# A Minibinder Against an RNA 2',3'-Cyclic Phosphodiesterase

The surface this binder covers, on the RNA 2',3'-cyclic phosphodiesterase of Methanohalophilus, spans two helical stretches, a loop and a strand, and mixes hydrophobic side chains with many acidic ones. All structures and binding changes here are computed, not measured.

Target sequence: MVRIFVAVELPVDFTQVIKEVQENFRELGKMKIVPAELVHVTLKFLGEVDEDKIAEITQSLENISCEPFTCLIKGVGIFPNAKRPRVLWLGIEGDFGPLYKQVEYYLEKEGFESDTREFTAHATIARIKHIPRSNMNQFASIVEETEDVEFGKFTVDNFRLKKSILTPEGPVYETLRQFNL

Starting binder, 92 residues: MSRRERRRRRREGEPSAETLRLEREVERLIREARRDPGAVERVYRVMRRLFELYDGDYLGFIVFYLKARRAARRYGLREAAELLDALRRELQ

The predicted pose of the binder on its target:
Amino acid sequence: MVRIFVAVELPVDFTQVIKEVQENFRELGKMKIVPAELVHVTLKFLGEVDEDKIAEITQSLENISCEPFTCLIKGVGIFPNAKRPRVLWLGIEGDFGPLYKQVEYYLEKEGFESDTREFTAHATIARIKHIPRSNMNQFASIVEETEDVEFGKFTVDNFRLKKSILTPEGPVYETLRQFNL
Amino acid sequence: MSRRERRRRRREGEPSAETLRLEREVERLIREARRDPGAVERVYRVMRRLFELYDGDYLGFIVFYLKARRAARRYGLREAAELLDALRRELQ
């Protein structure tokens, strides 16, 4: 069994920007900071999958065909909300619809439950364990001050099937296959 | 640092020596703004020059903006923070 997911990576050019955003939050509470080099846009989490299924999943994803598109990385946000912050993320504006719909379509054929809810593109930069009440106002203020910042643009011209390996130092990601658009 | 080395660093995305000096000057001016009302206006002028030196390197400018904004917040400098935000929005 391996943990796998389908994702779009951010260009390495954004690593320093992501680190500077994360620095605004690092000391405000207990959280797991996503290494900036590993920040990505998840299209679909597949969970624990038998290794002998990977070839079939890969072949199914090879049928995906859509045009490359430009994205804007804009704003810092929180899931689910500021009263119970669990995930800190960067917003991604771009035409993910065609790509996302095909990922859902072909993976449903492989037995993965389809998600019909609206896809909201984002890149997780930290997972929040706890924000002390004494820091909550500052936390919310920083989110507010950065919610309209346009961090930059990039082009999505590929997506990847990725494996997640948990190590004592945190997760490690391995690209199983890159698919060019 | 030689002129050739400065040009190579800029092509590779590294800031020039002049850029680094101006970044340090902005940080110093933010710290001084508590005691010197004129420092905020000098921050404005230095920020506009940094924008020119970044010459389309938007990612470099955003990195610097984030650093400067954090410094202004740390020192409680509301006027400097508002100026930095206004300049960033002007460039977006």
């Amino acid at each position: 069994m391996v943990r796998i997911f389908v994702a779009v990576e951010l260009p390495v050019d954004f690593t320093q920007v992501i680190k500077e955003v994360q620095e605004n939050f690092r000391e405000l509470g207990k959280m797991k900071i996503v290494p900036a080099e590993l920040v990505h846009v998840t299209l679909k989490f597949l969970g624990e999958v038998d290794e002998d299924k990977i070839a079939e999943i890969t072949q199914s994803l090879e049928n995906i065909s859509c045009e490359p598109f430009t994205c804007l990385i804009k704003g810092v946000g929180i899931f689910p909300n500021a009263k119970r912050p669990r995930v800190l993320w960067l917003g991604i504006e771009g035409d993910f619809g065609p790509l996302y719909k095909q990922v859902e379509y072909y993976l449903e054929k492989e037995g993965f439950e389809s998600d019909t809810r609206e896809f909201t593109a984002h890149a997780t930069i930290a997972r929040i364990k706890h924000i002390p009440r004494s820091n909550m106002n500052q936390f919310a203020s920083i989110v507010e001050e950065t919610e309209d910042v346009e961090f930059g643009k990039f082009t999505v011209d590929n997506f990847r099937l990725k494996k997640s390996i948990l190590t004592p130092e945190g997760p490690v990601y391995e690209t199983l296959r890159q698919f060019n658009l | 640092m030689s002129r050739r080395e400065r040009r190579r660093r800029r092509r590779e995305g590294e800031p020039s020596a002049e850029t680094l000096r101006l970044e340090r000057e902005v940080e110093r001016l933010i710290r001084e703004a508590r005691r010197d009302p004129g420092a905020v206006e000098r921050v404005y002028r230095v920020m506009r020059r940094l924008f020119e030196l970044y010459d389309g390197d938007y990612l470099g400018f955003i990195v610097f903006y984030l650093k400067a904004r954090r410094a202004a917040r740390r020192y409680g400098l509301r006027e400097a923070a508002e100026l930095l935000d206004a300049l960033r929005r002007e460039l977006q």

The binder lays helix 4 across the site, with Y58, L59, I62, V63 and L66 against a patch that includes target F14, V17 and F151. Binder K67 and R70 meet target E20, while binder R69 and R73 pair with target E145. Binder R88 and R89 in helix 5, followed by Q92, reach the target loop from D148 to E150.

Step 1. Applied to the starting design, D85->M is predicted to be roughly binding-neutral. The aspartate in helix 5 has no steady partner, whereas methionine rests against target E145. Other contacts shift both ways: binder I62 gains target V149, for example, while binder L66 loses target F151. The mutation is not kept.

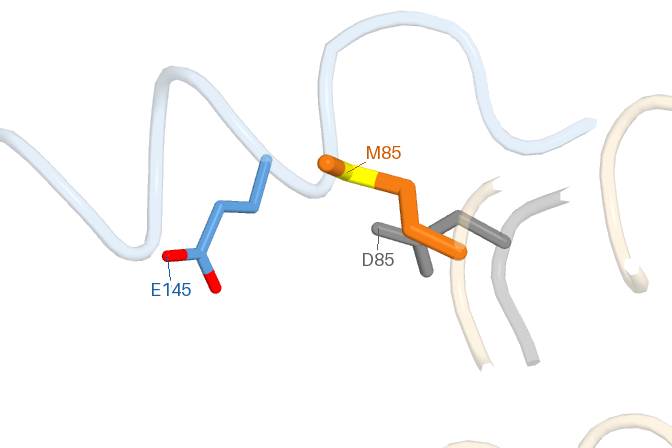
D85->M beside target E145, with the old side chain gray, the new one orange and the target blue. Each close-up shows one of several predicted models, with close polar atoms joined by dashes; only those that persist from model to model count as bonds in the text.

Step 2. Carrying E23->R, the modelled complex appears more stable than the starting one. This binder position in helix 2 makes no lasting contact before or after, so contacts do not explain the gain. Replacing a negative charge with a positive one may suit the acidic site from a distance. This becomes the best design so far.

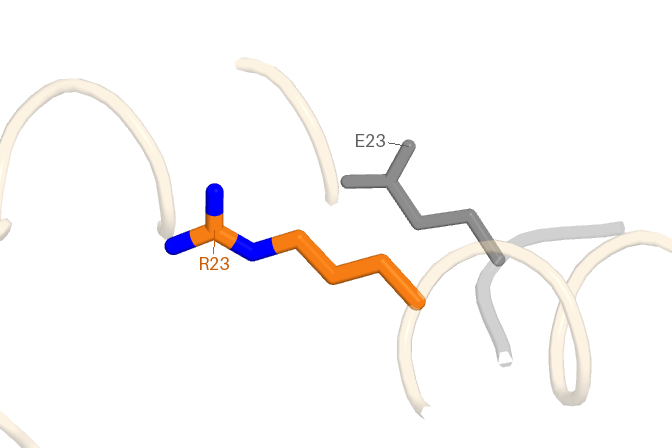
Binder E23->R, with no target residue near enough to draw.

Step 3. Against the best design so far, I62->V likely loses on predicted binding. The isoleucine in helix 4 touches target V17, and valine touches both target V17 and F151, so no lost partner accounts for the result. Valine is one carbon smaller and may fill this hydrophobic space less completely. I62 stays.

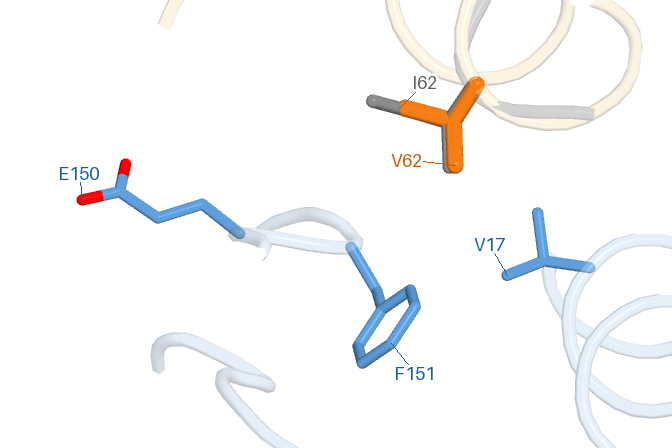
I62->V with target V17, E150 and F151.

Step 4. Predicted binding after Y65->F, L66->M and R89->L is much weaker. Beforehand, binder Y65 grazes target V149, binder L66 sits against target E20, V21 and F151, and binder R89 forms a salt bridge with target D148. Afterward the binder adopts a different pose: F65 has no steady partner, M66 only brushes target E113 and D115, and L89 meets target F79 and H122, with a backbone hydrogen bond to target R127. No single mutation can be blamed, and all are dropped.

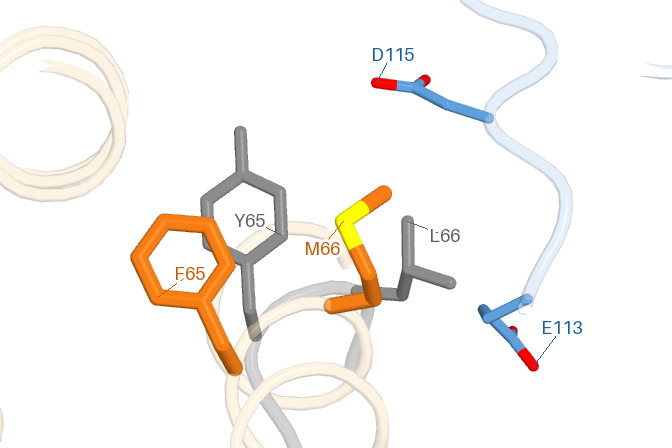
L66->M and Y65->F with target E113 and D115, the old binder laid onto the new pose.

Step 5. With D85->M, now on the binder carrying R23, the computed interface is likely far worse than that of the best design so far. Methionine again reaches target E145. As in step 1, binder Y58 loses target G152, binder L66 loses target F151, and binder R70 loses its hydrogen bond to the backbone of target E20. The comparison is now with a better design, but the contacts do not explain so large a drop. D85 stays.

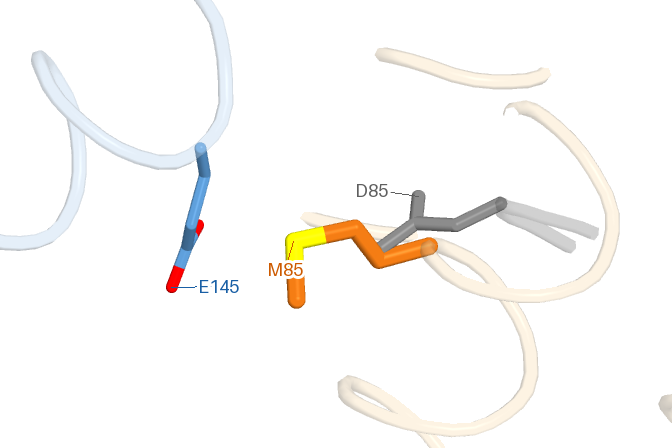
D85->M with target E145.

Step 6. In terms of predicted binding, R88->F is a large setback. The arginine in helix 5 holds target D148 through both a salt bridge and a backbone hydrogen bond, and leans on target V149. Phenylalanine keeps only the V149 contact, and binder Y58 and L66 also lose some packing. The target loop appears to need the charge and hydrogen bond donors that a phenyl ring lacks, and R88 is retained.

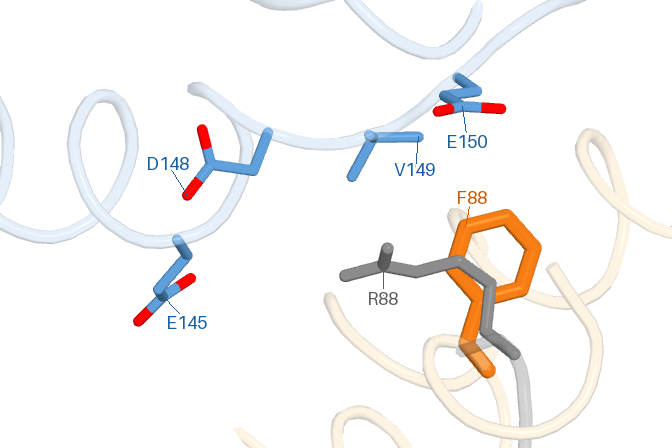
R88->F with target E145, D148, V149 and E150.

Step 7. Applied together, I62->V, R69->A and R88->M strongly disfavor binding in the model, which finds no reliable placement for the binder. The original residues touch target V17, pair with target E145 and hold target D148, respectively. Removing positive charge opposite both acids is a plausible cause, although I62->V is already unfavorable alone. None is kept.

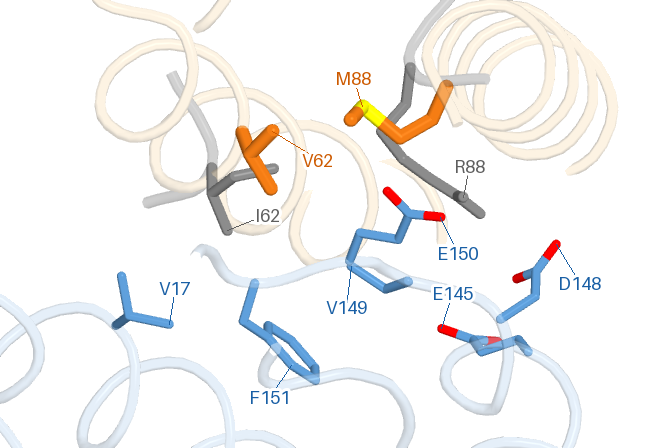
I62->V and R88->M laid onto the earlier pose, with target V17, D148, V149 and F151 among the residues drawn.

Step 8. Carrying R23->E, R35->N and V63->A, the predicted complex appears less stable than the best design so far. Neither helix 2 position, 23 or 35, has a steady target contact. In helix 4, alanine keeps target V17 but loses target Q16, and binder K67 comes away from target E20. The set undoes the gain of step 2 and removes another positive charge, so the loss cannot be assigned to the alanine. All are dropped.

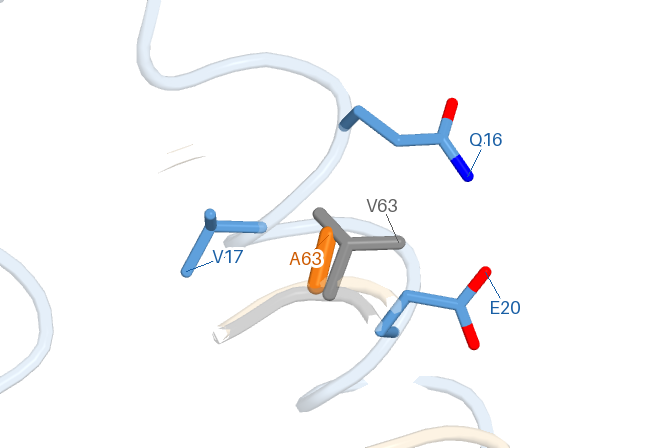
V63->A with target Q16, V17 and E20.

Step 9. Against the best design so far, the combination of R69->H, R73->N and Q92->L likely loses heavily on predicted binding. Both arginines form salt bridges with target E145, and the terminal glutamine hydrogen bonds to the backbone of target E150. The variant's position is too uncertain for new contacts to be read. Its side chains are poorly suited to replacing those interactions, which may explain the loss, and it is set aside.

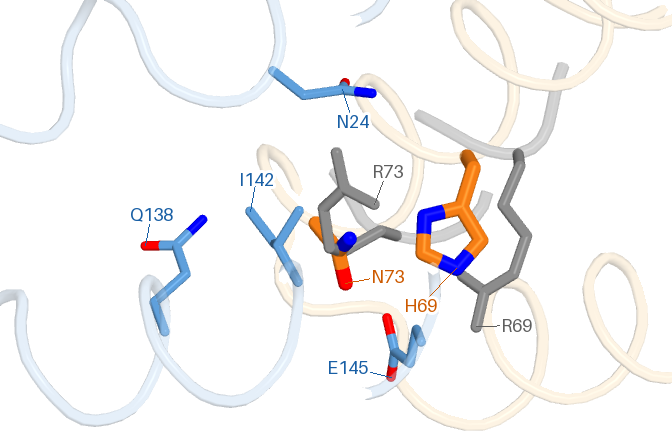
R73->N and R69->H with target N24, Q138, I142 and E145.

Step 10. Binding after L59->V, V63->A and R88->M is predicted to be weaker. The smaller helix 4 residues keep their partners, target D13 and F14 for V59 and target Q16 and V17 for A63. Methionine, however, gives up the arginine's hold on target D148 and V149, and binder R89 loses its salt bridge too. Together with step 6, this points toward position 88 without isolating it. The set is not kept.

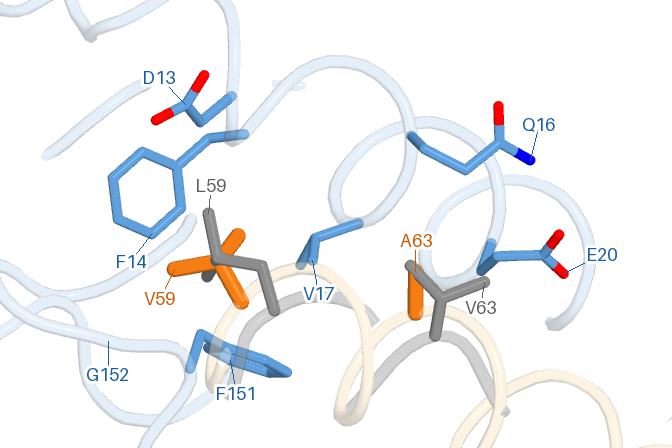
L59->V and V63->A with target residues including D13, F14, Q16 and V17.

Step 11. With I62->H, R70->N and R88->Y, the modelled interface is likely far worse, and no dependable pose emerges. Histidine puts a polar ring where isoleucine meets target V17. Asparagine is shorter than R70 and lacks its charge, so it is unlikely to span target E20, E23 and N24 in the same way. Tyrosine cannot form the salt bridge to target D148. Any of these could contribute, and all are dropped.

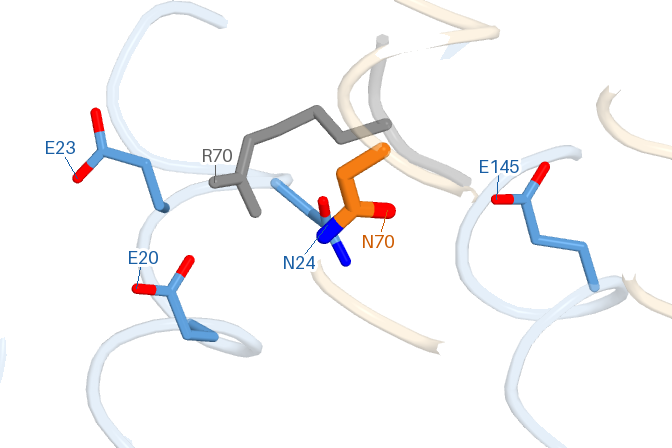
R70->N laid onto the earlier pose, with target E20, E23, N24 and E145.

Step 12. In terms of computed binding, K67->E falls far behind the best design so far. The lysine in helix 4 lies against target E20. Glutamate does too, bringing two negative charges close together. Repulsion is the likely cause, and the disturbance seems to spread, as binder Y58 loses packing with target E150 and G152 and binder I62 loses target V17. K67 stays.

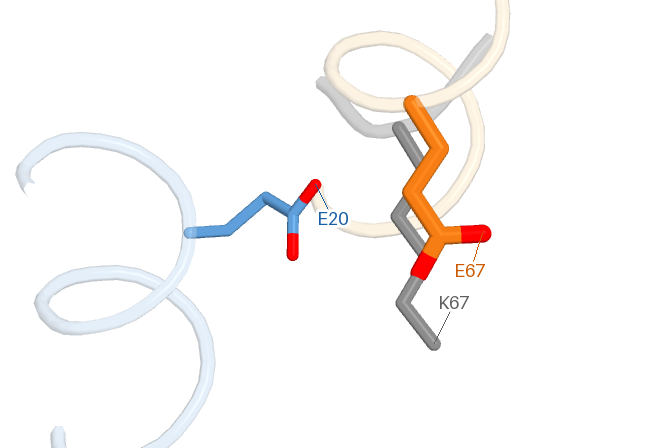
K67->E with target E20.

Step 13. Applied to the best design so far, R73->E is predicted to strongly disfavor binding. This helix 4 arginine lies across target I142 and forms a salt bridge with target E145. With glutamate, the model cannot place the binder with confidence. The reversal probably turns attraction to target E145 into repulsion, and R73 is retained.

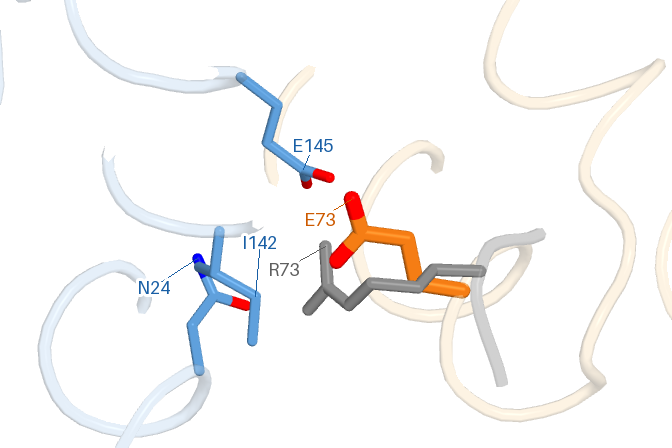
R73->E laid onto the earlier pose, with target N24, I142 and E145.

Step 14. Carrying L66->V, the modelled complex appears much less stable. Leucine reaches from helix 4 to target E20, V21 and F151. Valine keeps the first two but misses F151, and binder Y58 loses target G152. Hydrophobic character alone seems insufficient here: valine has less reach, and its branching next to the backbone is less suited to a helix. L66 stays.

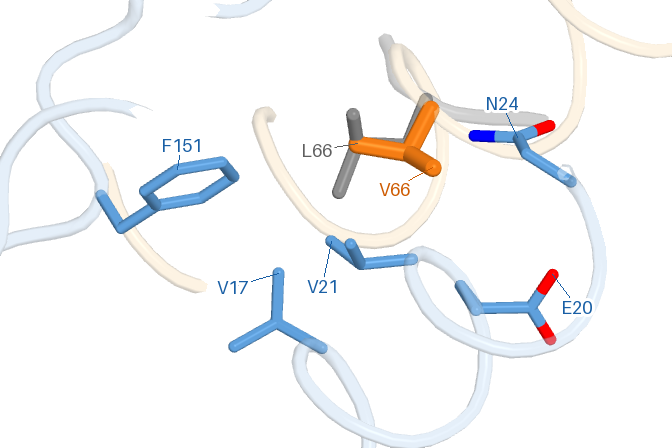
L66->V with target V17, E20, V21, N24 and F151.

Step 15. Against the best design so far, the set Y58->F, K67->Y and R69->Q likely loses by a wide margin on predicted binding. Binder Y58 lies along target E150, F151 and G152 and hydrogen bonds to the E150 backbone. The mutations remove its hydroxyl along with positive charges beside target E20 and E145. No trustworthy pose remains to show which loss matters most, and none is kept.

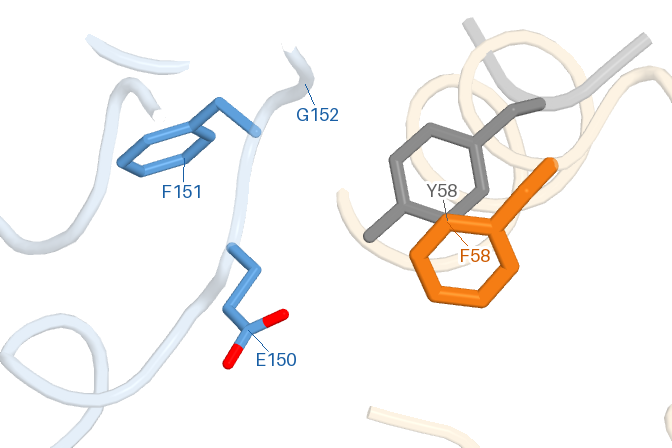
Y58->F laid onto the earlier pose, with target E150, F151 and G152.

Step 16. Predicted binding after Y54->R, V63->A and A80->L is about the same. Binder positions 54 in helix 3 and 80 in helix 5 have no steady target contact in either form. Alanine keeps the valine's partners, target Q16 and V17, although binder K67 loses target E20 and binder R70 loses its hydrogen bond to target N24. A small residue at 63 seems tolerable in this company, but the best design so far is unchanged.

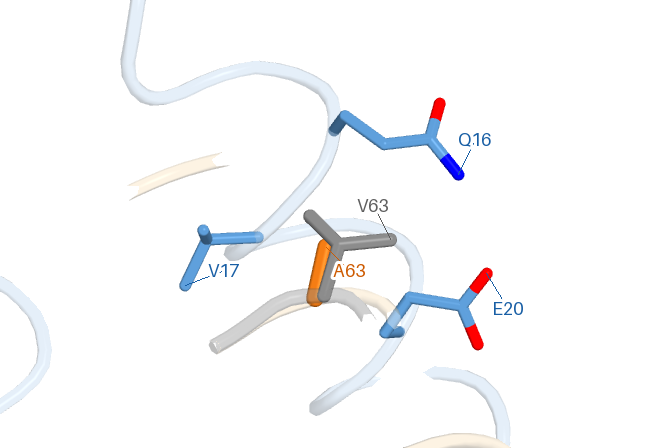
V63->A with target Q16, V17 and E20.

Step 17. With K67->I, R73->Q and Q92->F, the computed interface is likely far worse, and the binder's placement becomes uncertain. The set removes positive charges facing target E20 and E145, and puts a nonpolar ring where glutamine meets target E150. A loss of charge pairing would fit the earlier steps, though the effects cannot be separated. All are dropped.

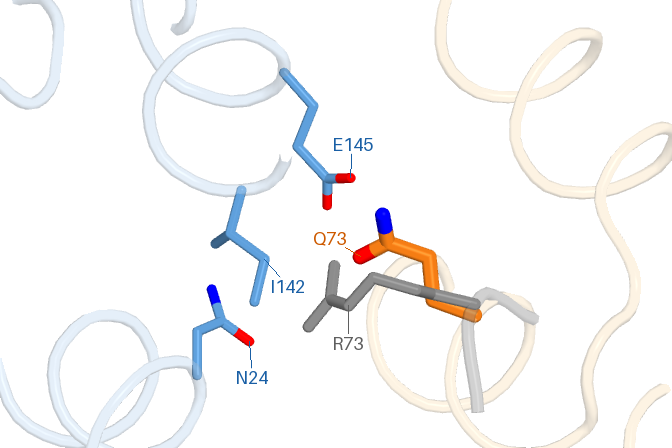
R73->Q laid onto the earlier pose, with target N24, I142 and E145.

Step 18. In terms of predicted binding, the set Y54->R, L59->V and V63->A is an improvement over the best design so far. Binder position 59 keeps target F14 and trades acidic target D13 for hydrophobic V17, plausibly a better partner for a nonpolar side chain. Binder A63 keeps target Q16 and V17, and binder Q92 gains a hydrogen bond to the backbone of target D148. R54 makes no steady contact but adds positive charge. Each mutation also appears in an earlier set that brings no gain, so none earns the credit alone. All are carried forward.

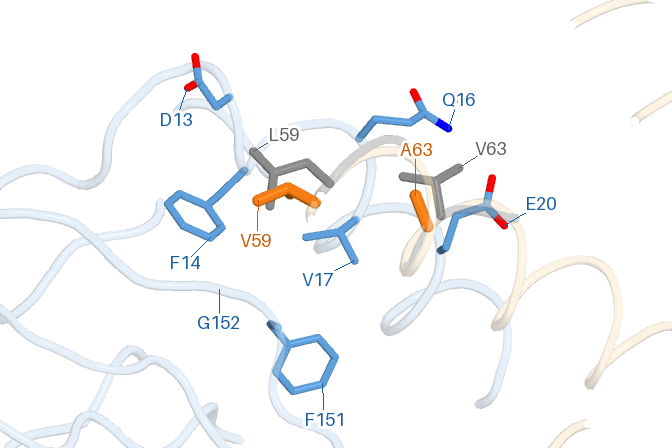
L59->V and V63->A with target residues including D13, F14, Q16 and V17.

The best design overall comes from step 18 and carries E23->R, Y54->R, L59->V and V63->A. It is predicted to bind far better than the starting design, and its interface is modelled with confidence.

Final sequence: MSRRERRRRRREGEPSAETLRLRREVERLIREARRDPGAVERVYRVMRRLFELRDGDYVGFIAFYLKARRAARRYGLREAAELLDALRRELQ

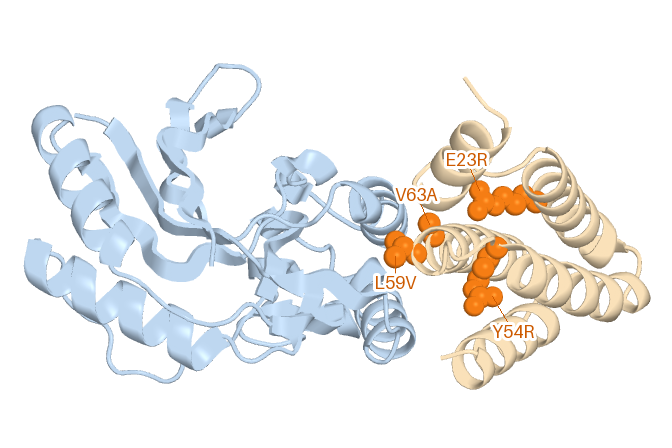
The whole final complex, with the target pale blue, the binder pale orange and the side chains that differ from the start as orange spheres.

Against this target, the predictions favor a hydrophobic helix face bordered by positive charge. Binder Y58 lies along the target strand, while I62 and L66 cover the patch around target V17 and F151, where both appear to need more bulk than valine offers. Smaller nonpolar residues serve at binder positions 59 and 63, at least together with R54.

Around this core, the predictions favor long, basic binder side chains: K67 and R70 near target E20, R69 and R73 at target E145, and R88 and R89 at target D148, with Q92 hydrogen bonding to the target loop's backbone. Added positive charge outside the interface, as at binder position 23, may also help. The changes to avoid are acidic residues at binder 67 or 73, shortening 62 or 66 to valine, a nonpolar or aromatic residue at 88, and replacing several of the charged or hydrogen bonding interface residues at once.